# Mutations in an antibody Fv modelled against formate dehydrogenase

Target, formate dehydrogenase from an Actinomycetota bacterium (possibly a single domain): MMFWQGFDVDVNVLIMMIQQIEKNVPNHGDVAEKIAGHIESFWAPAMRTQLYNYVSTHRSEFGFEIQQAIDLLHAKAKA

Starting Fv (heavy chain, HC, and light chain, LC, each numbered sequentially): VH: EVQLQESGTELVKPGASVKISCKASGYLSIFDFMHWVKQRPEQGLEWIGYIVPVFGYAKYNEKFKVKATLTADQSSSTAYMQLNSLTSEDSAVYFCKRVIYYFFNFEYWGQGTTLTVSS VL: DIELTQSPSSLSASLGGKVTITCKASQDINDVLGWYQHKPGKGPRLLIHYASNLQPGIPSRFRGSGSGRDYSFSISNLEGGDIATYYCLQQTRGSTFGGGTKLEIK

Structure prediction before any mutation:
């Protein structure tokens, strides 16, 4: 079973993580897809939920690629 | 097998500072959170805070914001806690805890560092 | 700050028996609660995460339950090796340990 023991991750750390990922993704026209793929593959579910909730209510604080990545992740979660 | 190695027992004078280390085996990633916990036999366990070594980002329990300073050296996979203006109330066992918030969460504890503050 | 009220502060029980420890949070912590075993001279050992999920390698005689603000932990078929102090820990906002429960076995 794959589960968290507790969740005390400051959302600021999650923001720093996603910005670090964006900075390191080569721009071949698929940046948002690569960011979303990384989060889906490597982030624990609770971290994804926390980031989604924050970005959804603070979209103007994030660049276009991060906004698109979050929308892609949310669309996949609804499917 | 040892996943976290803390520095040895410390005997220090009141008013001094001490820096306790916690060295992790392997590489520290953006998913690594190094927590610190204080244990006095009759007061149980108290959370001090954590640092994310890759970002140098620390979050503190408000009670310890003035007493403790958390730092890290990413290249040596080592977290540090400095305790300032030591008093007898700081005499305790201090544990580091490595939590990896990856797809599968992992938690490892150091062996504890005994700090004795005496004149 | 979230407070955890852990009860009782100490327990005495017989080999083969069962004990129950409770932990009440000052506000809803959404099951983000762990149970730890702590023996002198060793680091704490995580037994249960997310209120009810057993850690790998931990026997099923350890059980956790509860939701919201009210959580319980039990040990069945007590063994001598269960002599320890047990703590709950919330991590929804910051981290807060309960006051601990010292278990003795007669």
């Amino acid at each position: 079973m794959m589960f968290w023991q507790g969740f005390d991750v400051d959302v600021n750390v999650l923001i720093m993580m996603i910005q670090q990922i964006e900075k390191n993704v080569p721009n071949h026209g698929d940046v948002a897809e690569k960011i979303a793929g990384h989060i889906e593959s490597f982030w624990a579910p609770a971290m994804r939920t926390q980031l989604y909730n924050y970005v959804s209510t603070h979209r103007s604080e994030f660049g276009f690629e991060i906004q698109q990545a979050i929308d892609l992740l949310h669309a996949k979660a609804k499917a | 097998e040892v996943q976290l190695q803390e520095s040895g027992t410390e005997l220090v004078k009141p008013g001094a500072s001490v820096k306790i280390s916690c060295k992790a085996s392997g590489y520290l990633s953006i998913f690594d959170f190094m927590h610190w916990v204080k244990q006095r036999p009759e007061q149980g366990l108290e959370w001090i805070g954590y640092i994310v070594p890759v970002f140098g980002y620390a979050k503190y329990n408000e009670k310890f914001k003035v007493k403790a300073t958390l730092t890290a050296d990413q290249s040596s996979s080592t977290a540090y806690m400095q305790l300032n203006s030591l008093t007898s109330e700081d005499s305790a066992v201090y544990f580091c805890k490595r939590v990896i918030y990856y797809f599968f969460n992992f938690e490892y504890w150091g062996q504890g560092t005994t700090l004795t503050v005496s004149s | 700050d979230i407070e955890l009220t852990q009860s009782p502060s100490s327990l005495s029980a017989s080999l083969g028996g069962k004990v129950t420890i409770t932990c009440k949070a000052s506000q809803d912590i959404n099951d983000v609660l762990g149970w730890y075993q702590h023996k002198p001279g060793k680091g704490p050992r995580l037994l249960i995460h997310y209120a009810s999920n057993l850690q790998p390698g931990i026997p099923s005689r350890f059980r956790g339950s509860g939701s919201g603000r009210d959580y319980s932990f039990s040990i069945s078929n007590l063994e001598g090796g269960d002599i320890a102090t047990y703590y709950c820990l919330q991590q929804t906002r910051g981290s807060t340990f309960g006051g601990g429960t010292k278990l003795e076995i007669k």

All structures and binding effects described here were predicted by computation, and none was measured.

## 1. HC F104P

The CDR-H3 mutant HC F104P was predicted to bind better than the starting design. The phenylalanine had only grazed target M2, and the proline similarly brushed target M1 and W4, while HC F103 lost its backbone hydrogen bond to target F42. These contacts did not explain the gain, although proline restricts the backbone and may have steadied a useful loop shape. The mutant became the working design.

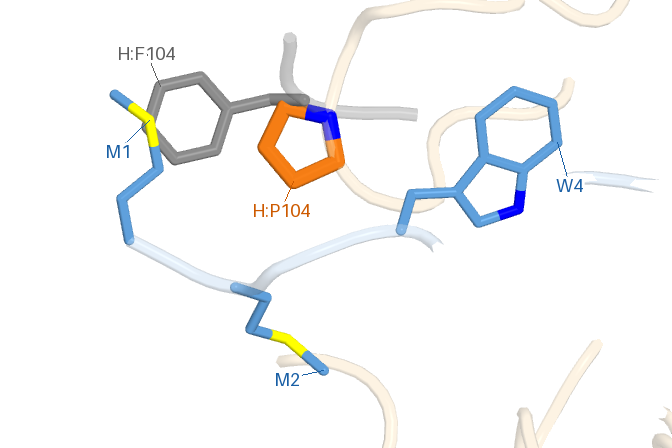
HC F104P near target M1, M2 and W4, with the old binder overlaid on the new pose (old side chain gray, new side chain orange, target residues blue). In every panel, a dashed line is a polar contact in that particular model; only those that persist from model to model count as bonds in the text.

## 2. HC F31L

HC F31L, in CDR-H1, was predicted to bind more weakly than the working design. The phenylalanine had rested against target M17 and H38, whereas the mutant could not be placed with confidence. Leucine is also hydrophobic, but may have lacked the reach and flat face that this helical surface required. F31 was retained.

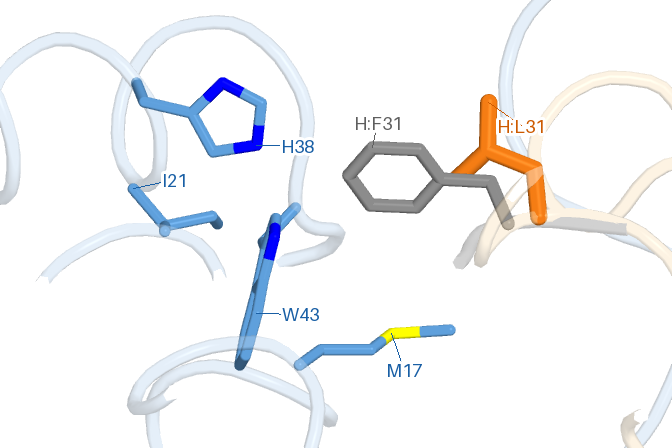
HC F31L with target M17, I21, H38 and W43.

## 3. LC R93E

The calculation strongly disfavored LC R93E, in CDR-L3. The arginine had made only marginal contact with target D8, and no reliable pose emerged with glutamate. Reversing the charge beside an aspartate could have turned attraction into repulsion, which acts even without close contact. The mutation was dropped.

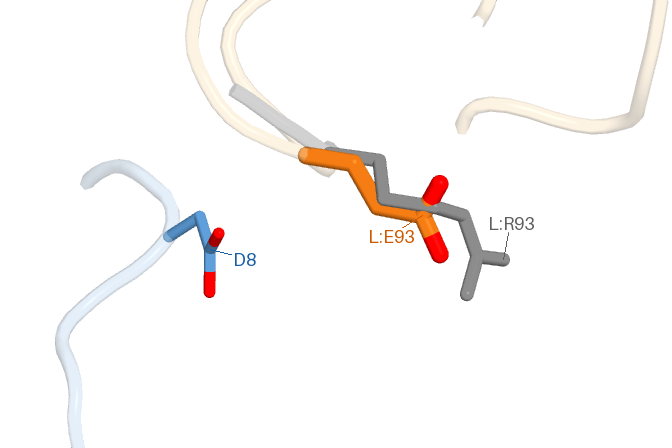
LC R93E overlaid on the earlier pose, beside target D8.

## 4. HC Y50Q + LC G94K

HC Y50Q + LC G94K was predicted to bind far worse, and neither mutation was kept. In the working design, HC Y50 (CDR-H2) lay against target F7, and the backbone of LC G94 (CDR-L3) hydrogen-bonded to target D8. The mutant's placement was uncertain. Glutamine removed an aromatic partner for target F7, and lysine may have strained a backbone suited to glycine, but the two effects could not be separated.

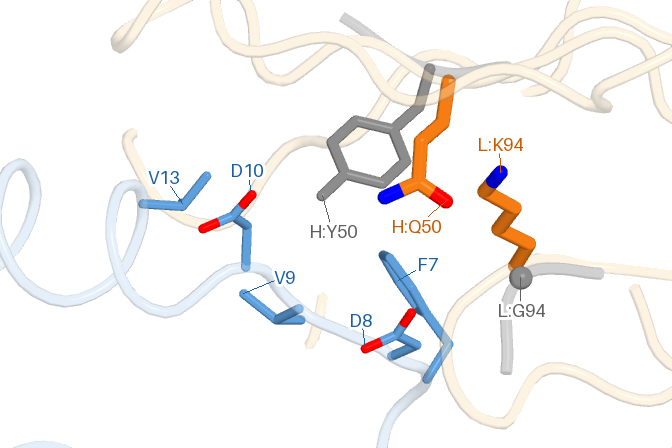
HC Y50Q + LC G94K overlaid on the earlier pose, with target F7, D8, V9, D10 and V13.

## 5. HC Y50I

The single mutation HC Y50I was computed to be unfavorable. Tyrosine had supplied a ring against target F7, and the isoleucine mutant yielded no dependable model of the complex. Hydrophobicity alone was apparently insufficient, perhaps because a short, branched side chain could not fill the same space. The working design kept Y50.

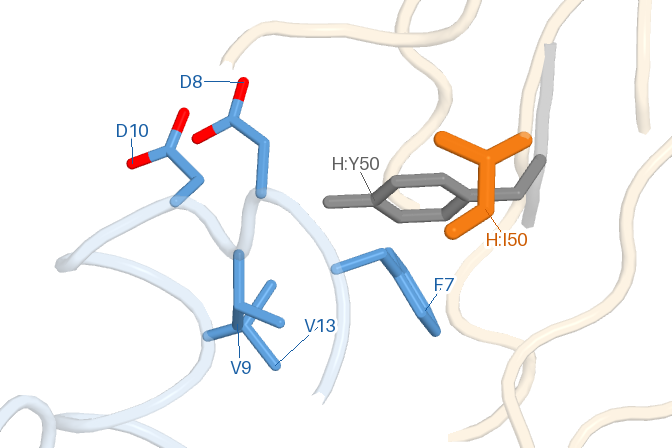
HC Y50I overlaid on the earlier pose, with target F7, D8, V9, D10 and V13.

## 6. HC F33Y + HC Y102F

HC F33Y + HC Y102F was predicted to be very harmful. HC F33 (CDR-H1) had nestled among target F7, V9, V13 and M17, and HC Y102 (CDR-H3) had leaned on target F42. The mutant's binding mode was unresolved. Adding a hydroxyl at position 33, in nonpolar surroundings, was a plausible cause, but the removal of one at position 102 was not tested separately. Both mutations were discarded.

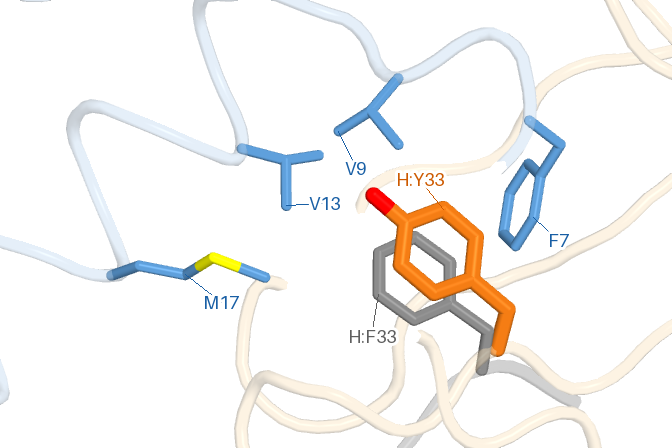
HC F33Y overlaid on the earlier pose, with target F7, V9, V13 and M17.

## 7. HC V52F

With HC V52F, in CDR-H2, predicted binding was much weaker. Valine had made a compact hydrophobic contact with target V13, and the phenylalanine mutant had no trustworthy pose. There was probably too little room for a ring against this helix, and V52 stayed.

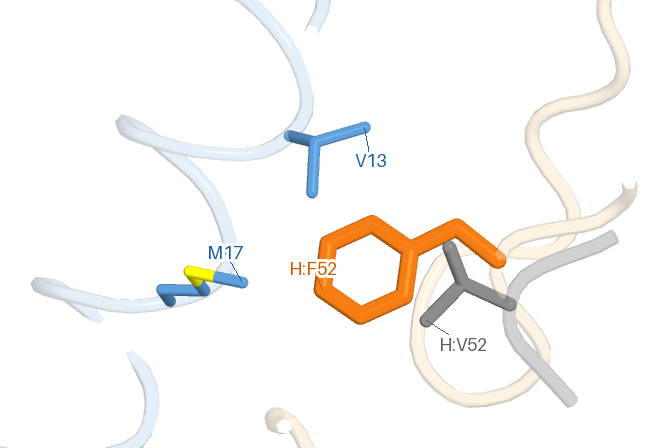
HC V52F overlaid on the earlier pose, with target V13 and M17.

## 8. HC Y101L

HC Y101L, in CDR-H3, was predicted to bind more tightly. Tyrosine had contacted target G6, F7, V9 and M47; leucine kept the last three and exchanged G6 for Q5. A smaller side chain without a hydroxyl may have fitted this largely nonpolar site more comfortably. The mutation joined HC F104P in the working design.

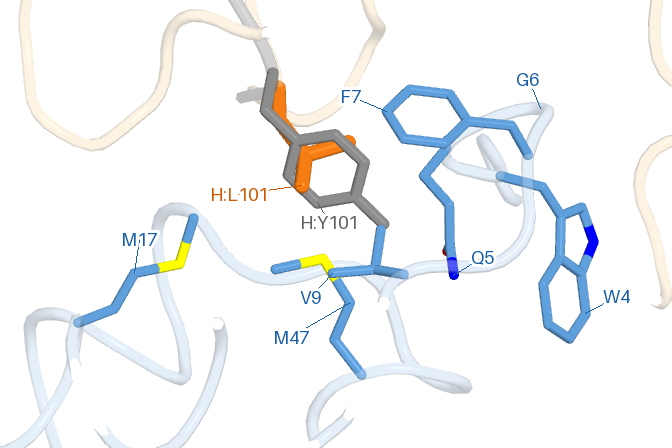
HC Y101L with target W4, Q5, G6, F7, V9, M17 and M47.

## 9. HC Y50H + HC L101V

HC Y50H + HC L101V was computed to be highly unfavorable. The binder adopted a different pose. HC Y50 had touched target F7 and hydrogen-bonded to the backbone of target D10, but histidine made no persistent contact. HC V101 met target F42 in place of leucine's partners Q5, F7, V9 and M47. Shortening both side chains may have removed supports for the original pose, though their separate contributions were unknown. The working design was unchanged.

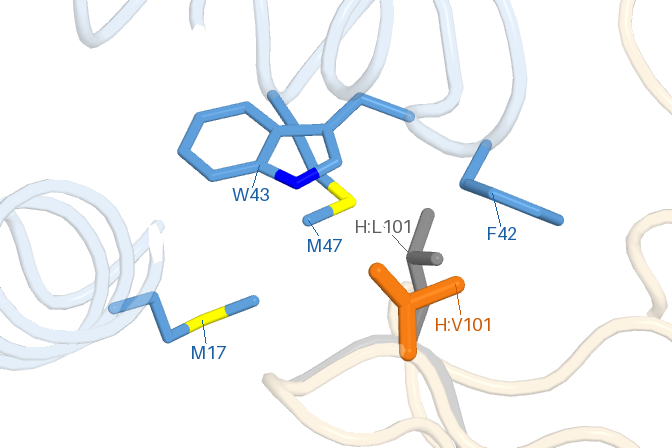
HC L101V with target M17, F42, W43 and M47, the old binder overlaid on the new pose.

## 10. HC Y102D + LC T92Q

The calculation favored HC Y102D + LC T92Q. HC Y102 had lain against target F42, whereas aspartate only skimmed target W4. LC position 92, in CDR-L3, remained at the fringe of target D8. The new packing appeared elsewhere, as HC F31, L101 and F103 all engaged target W4. The gain may therefore have come indirectly, from enclosing this large indole ring, and could not be assigned to either mutation alone. Both entered the working design.

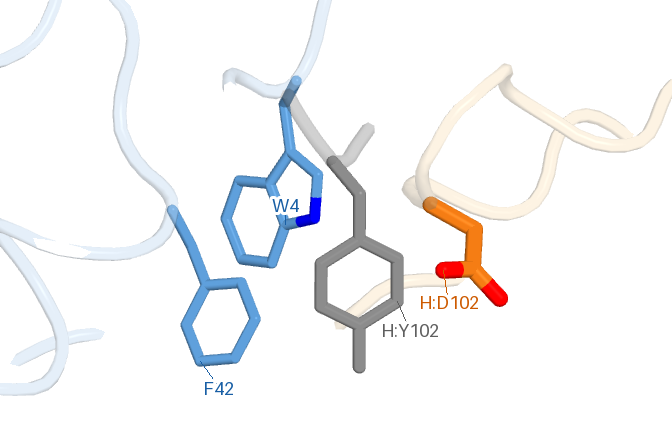
HC Y102D with target W4 and F42.

## 11. HC I30F + HC F103T

HC I30F + HC F103T was predicted to bind worse and was not adopted. At HC position 30 (CDR-H1), phenylalanine added target I21 to the existing contacts with M17 and Q20. HC F103 (CDR-H3) had covered target M2, F3, W4 and F42, but threonine barely reached the last two. As the pose shifted, HC F31 moved from target W4 and M17 to I21 and H38, HC V99 met target W4, and HC Y57 lost its hydrogen bond to target N12. The new contacts apparently did not offset those lost, but either mutation could have been responsible.

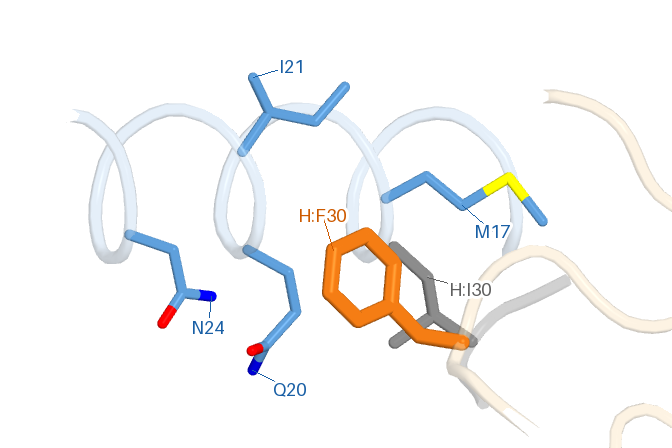
HC I30F with target M17, Q20, I21 and N24.

## 12. HC F31L

In the updated working design, HC F31L was again disfavored by the calculation. Phenylalanine had bridged target W4 and M17, while leucine contacted only W4. This supported the inference from mutant 2 that position 31 needed the reach of the larger side chain, and F31 remained.

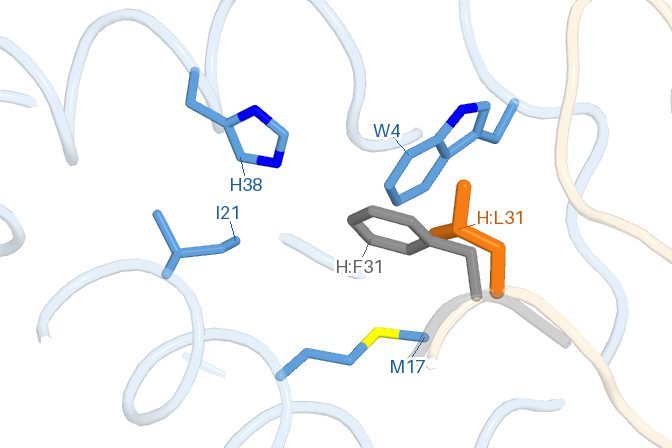
HC F31L with target W4, M17, I21 and H38.

## 13. HC H35M

HC H35M, in CDR-H1, was predicted to be harmless but to offer no clear gain. Methionine preserved the histidine's contact with target F7, suggesting that a ring was not required here. HC F103 lost its packing against target W4 and F42 without an evident penalty, so those contacts may not have been decisive by themselves. The working design retained H35.

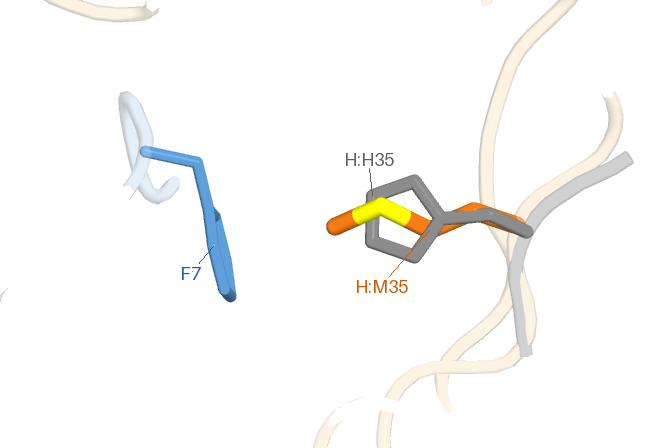
HC H35M beside target F7.

## 14. HC V52L

Weaker binding was predicted for HC V52L. Leucine still touched target V13, but HC Y50 lost its hydrogen bond to the backbone of target D10, and HC K59 no longer packed against that aspartate. As with phenylalanine in mutant 7, extra bulk seemed poorly accommodated, here perhaps by nudging CDR-H2 away from the target. Valine was kept.

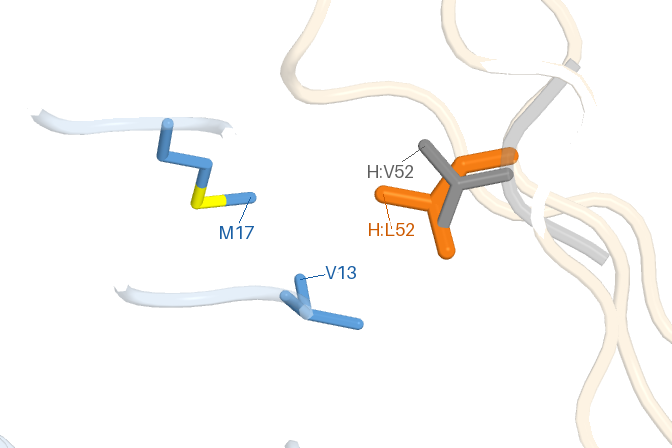
HC V52L with target V13 and M17.

## 15. HC L101Y

The reversion HC L101Y was predicted to bind far more weakly. Leucine had packed against target W4, whereas tyrosine contacted target Q5 and V9. HC H35 and Y50 both lost target F7, and HC K59 lost its packing on target D10. The larger ring probably disturbed the fit of the target's N-terminal loop, in agreement with mutant 8. L101 stayed in the working design.

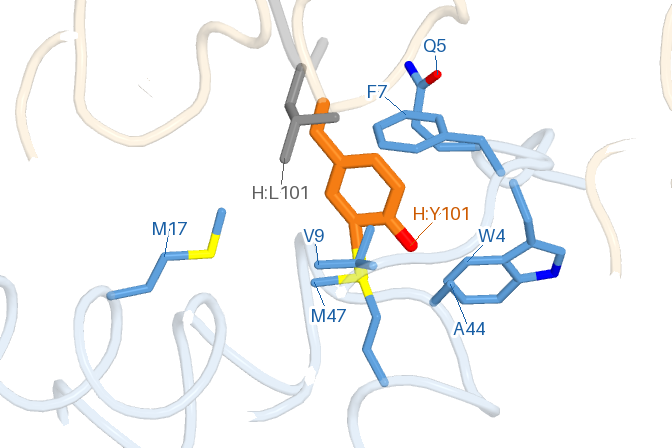
HC L101Y with target W4, Q5, F7, V9, M17, A44 and M47.

## 16. HC Y57V + HC F103T

HC Y57V + HC F103T was computed to be unfavorable, and both mutations were set aside. HC Y57 (CDR-H2) had spanned target D10, N12, V13 and M16, hydrogen-bonding to the first two; valine reached only V13 and M16. HC T103 kept just a glancing contact with target F42. HC L101 gained target M17, and HC F31 again traded target W4 and M17 for I21 and H38. Mutant 11 showed the same movement, hinting at the shared F103T, although that mutation was never tested alone.

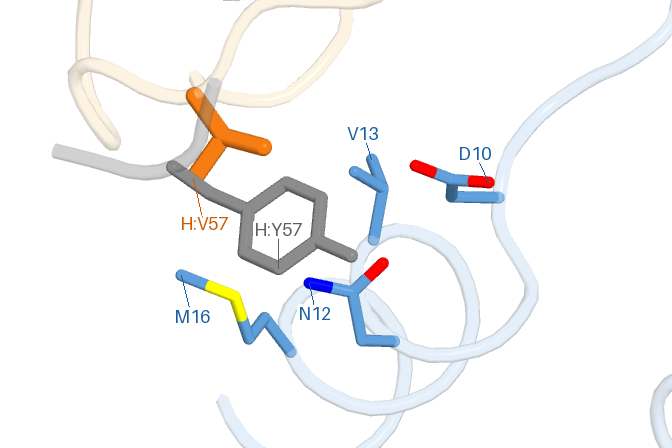
HC Y57V with target D10, N12, V13 and M16.

## 17. HC Y57F

HC Y57F left predicted binding essentially unchanged. Phenylalanine gave up the hydrogen bonds to target D10 and N12 but maintained the packing against D10, N12, V13 and M16. The ring therefore appeared to matter more than the hydroxyl, whose bonds may only have replaced similar ones with water. The working design kept Y57.

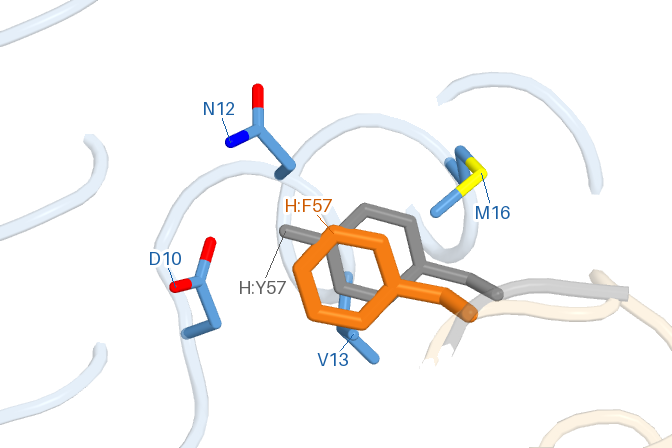
HC Y57F with target D10, N12, V13 and M16.

## Final design and preferences of the target

The best design was mutant 10, which carried HC Y101L + HC Y102D + HC F104P + LC T92Q. It was predicted to bind far better than the starting Fv, with moderate confidence in the modelled interface.

Final sequence: VH: EVQLQESGTELVKPGASVKISCKASGYLSIFDFMHWVKQRPEQGLEWIGYIVPVFGYAKYNEKFKVKATLTADQSSSTAYMQLNSLTSEDSAVYFCKRVILDFPNFEYWGQGTTLTVSS VL: DIELTQSPSSLSASLGGKVTITCKASQDINDVLGWYQHKPGKGPRLLIHYASNLQPGIPSRFRGSGSGRDYSFSISNLEGGDIATYYCLQQQRGSTFGGGTKLEIK

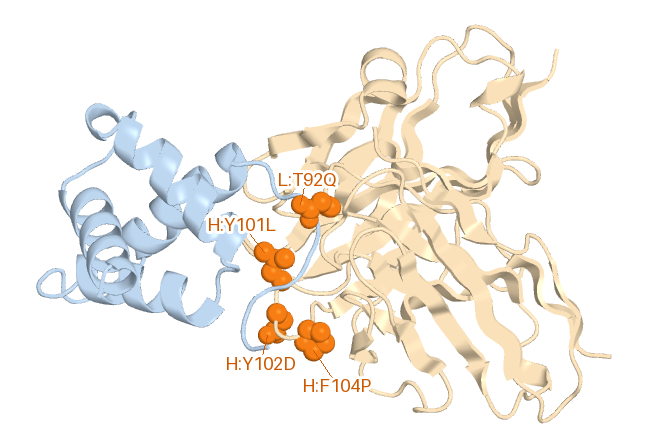
The final complex, with the target in pale blue, the binder in pale orange and the side chains that differ from the start as orange spheres.

The predictions favored a close hydrophobic fit to the target's N-terminal loop and the helix that follows it. Target W4 was enclosed by HC F31, L101 and F103, and target F7 by HC F33, H35, Y50 and V99 with LC Q91. HC I30, F33, V52, F55 and Y57 covered the helical face bearing target V13, M16, M17 and Q20. Polar contacts included hydrogen bonds from the backbones of LC Q91 and G94 to target D8, and a salt bridge between HC K59 and target D10.

Side-chain size appeared especially important. The calculation preferred phenylalanine at HC 31, tyrosine at HC 50, a small valine at HC 52 and leucine rather than tyrosine at HC 101. It also favored proline at HC 104 and, as a pair, HC D102 with LC Q92. Either tyrosine or phenylalanine served at HC 57, and either histidine or methionine at HC 35. Evidence for retaining HC F33, HC F103 and LC G94 came only from double mutants and was less certain. The changes to avoid, according to the predictions, were shrinking the aromatic residues at HC 31 and 50, adding bulk at HC 52 or 101, and placing a negative charge at LC 93, beside target D8.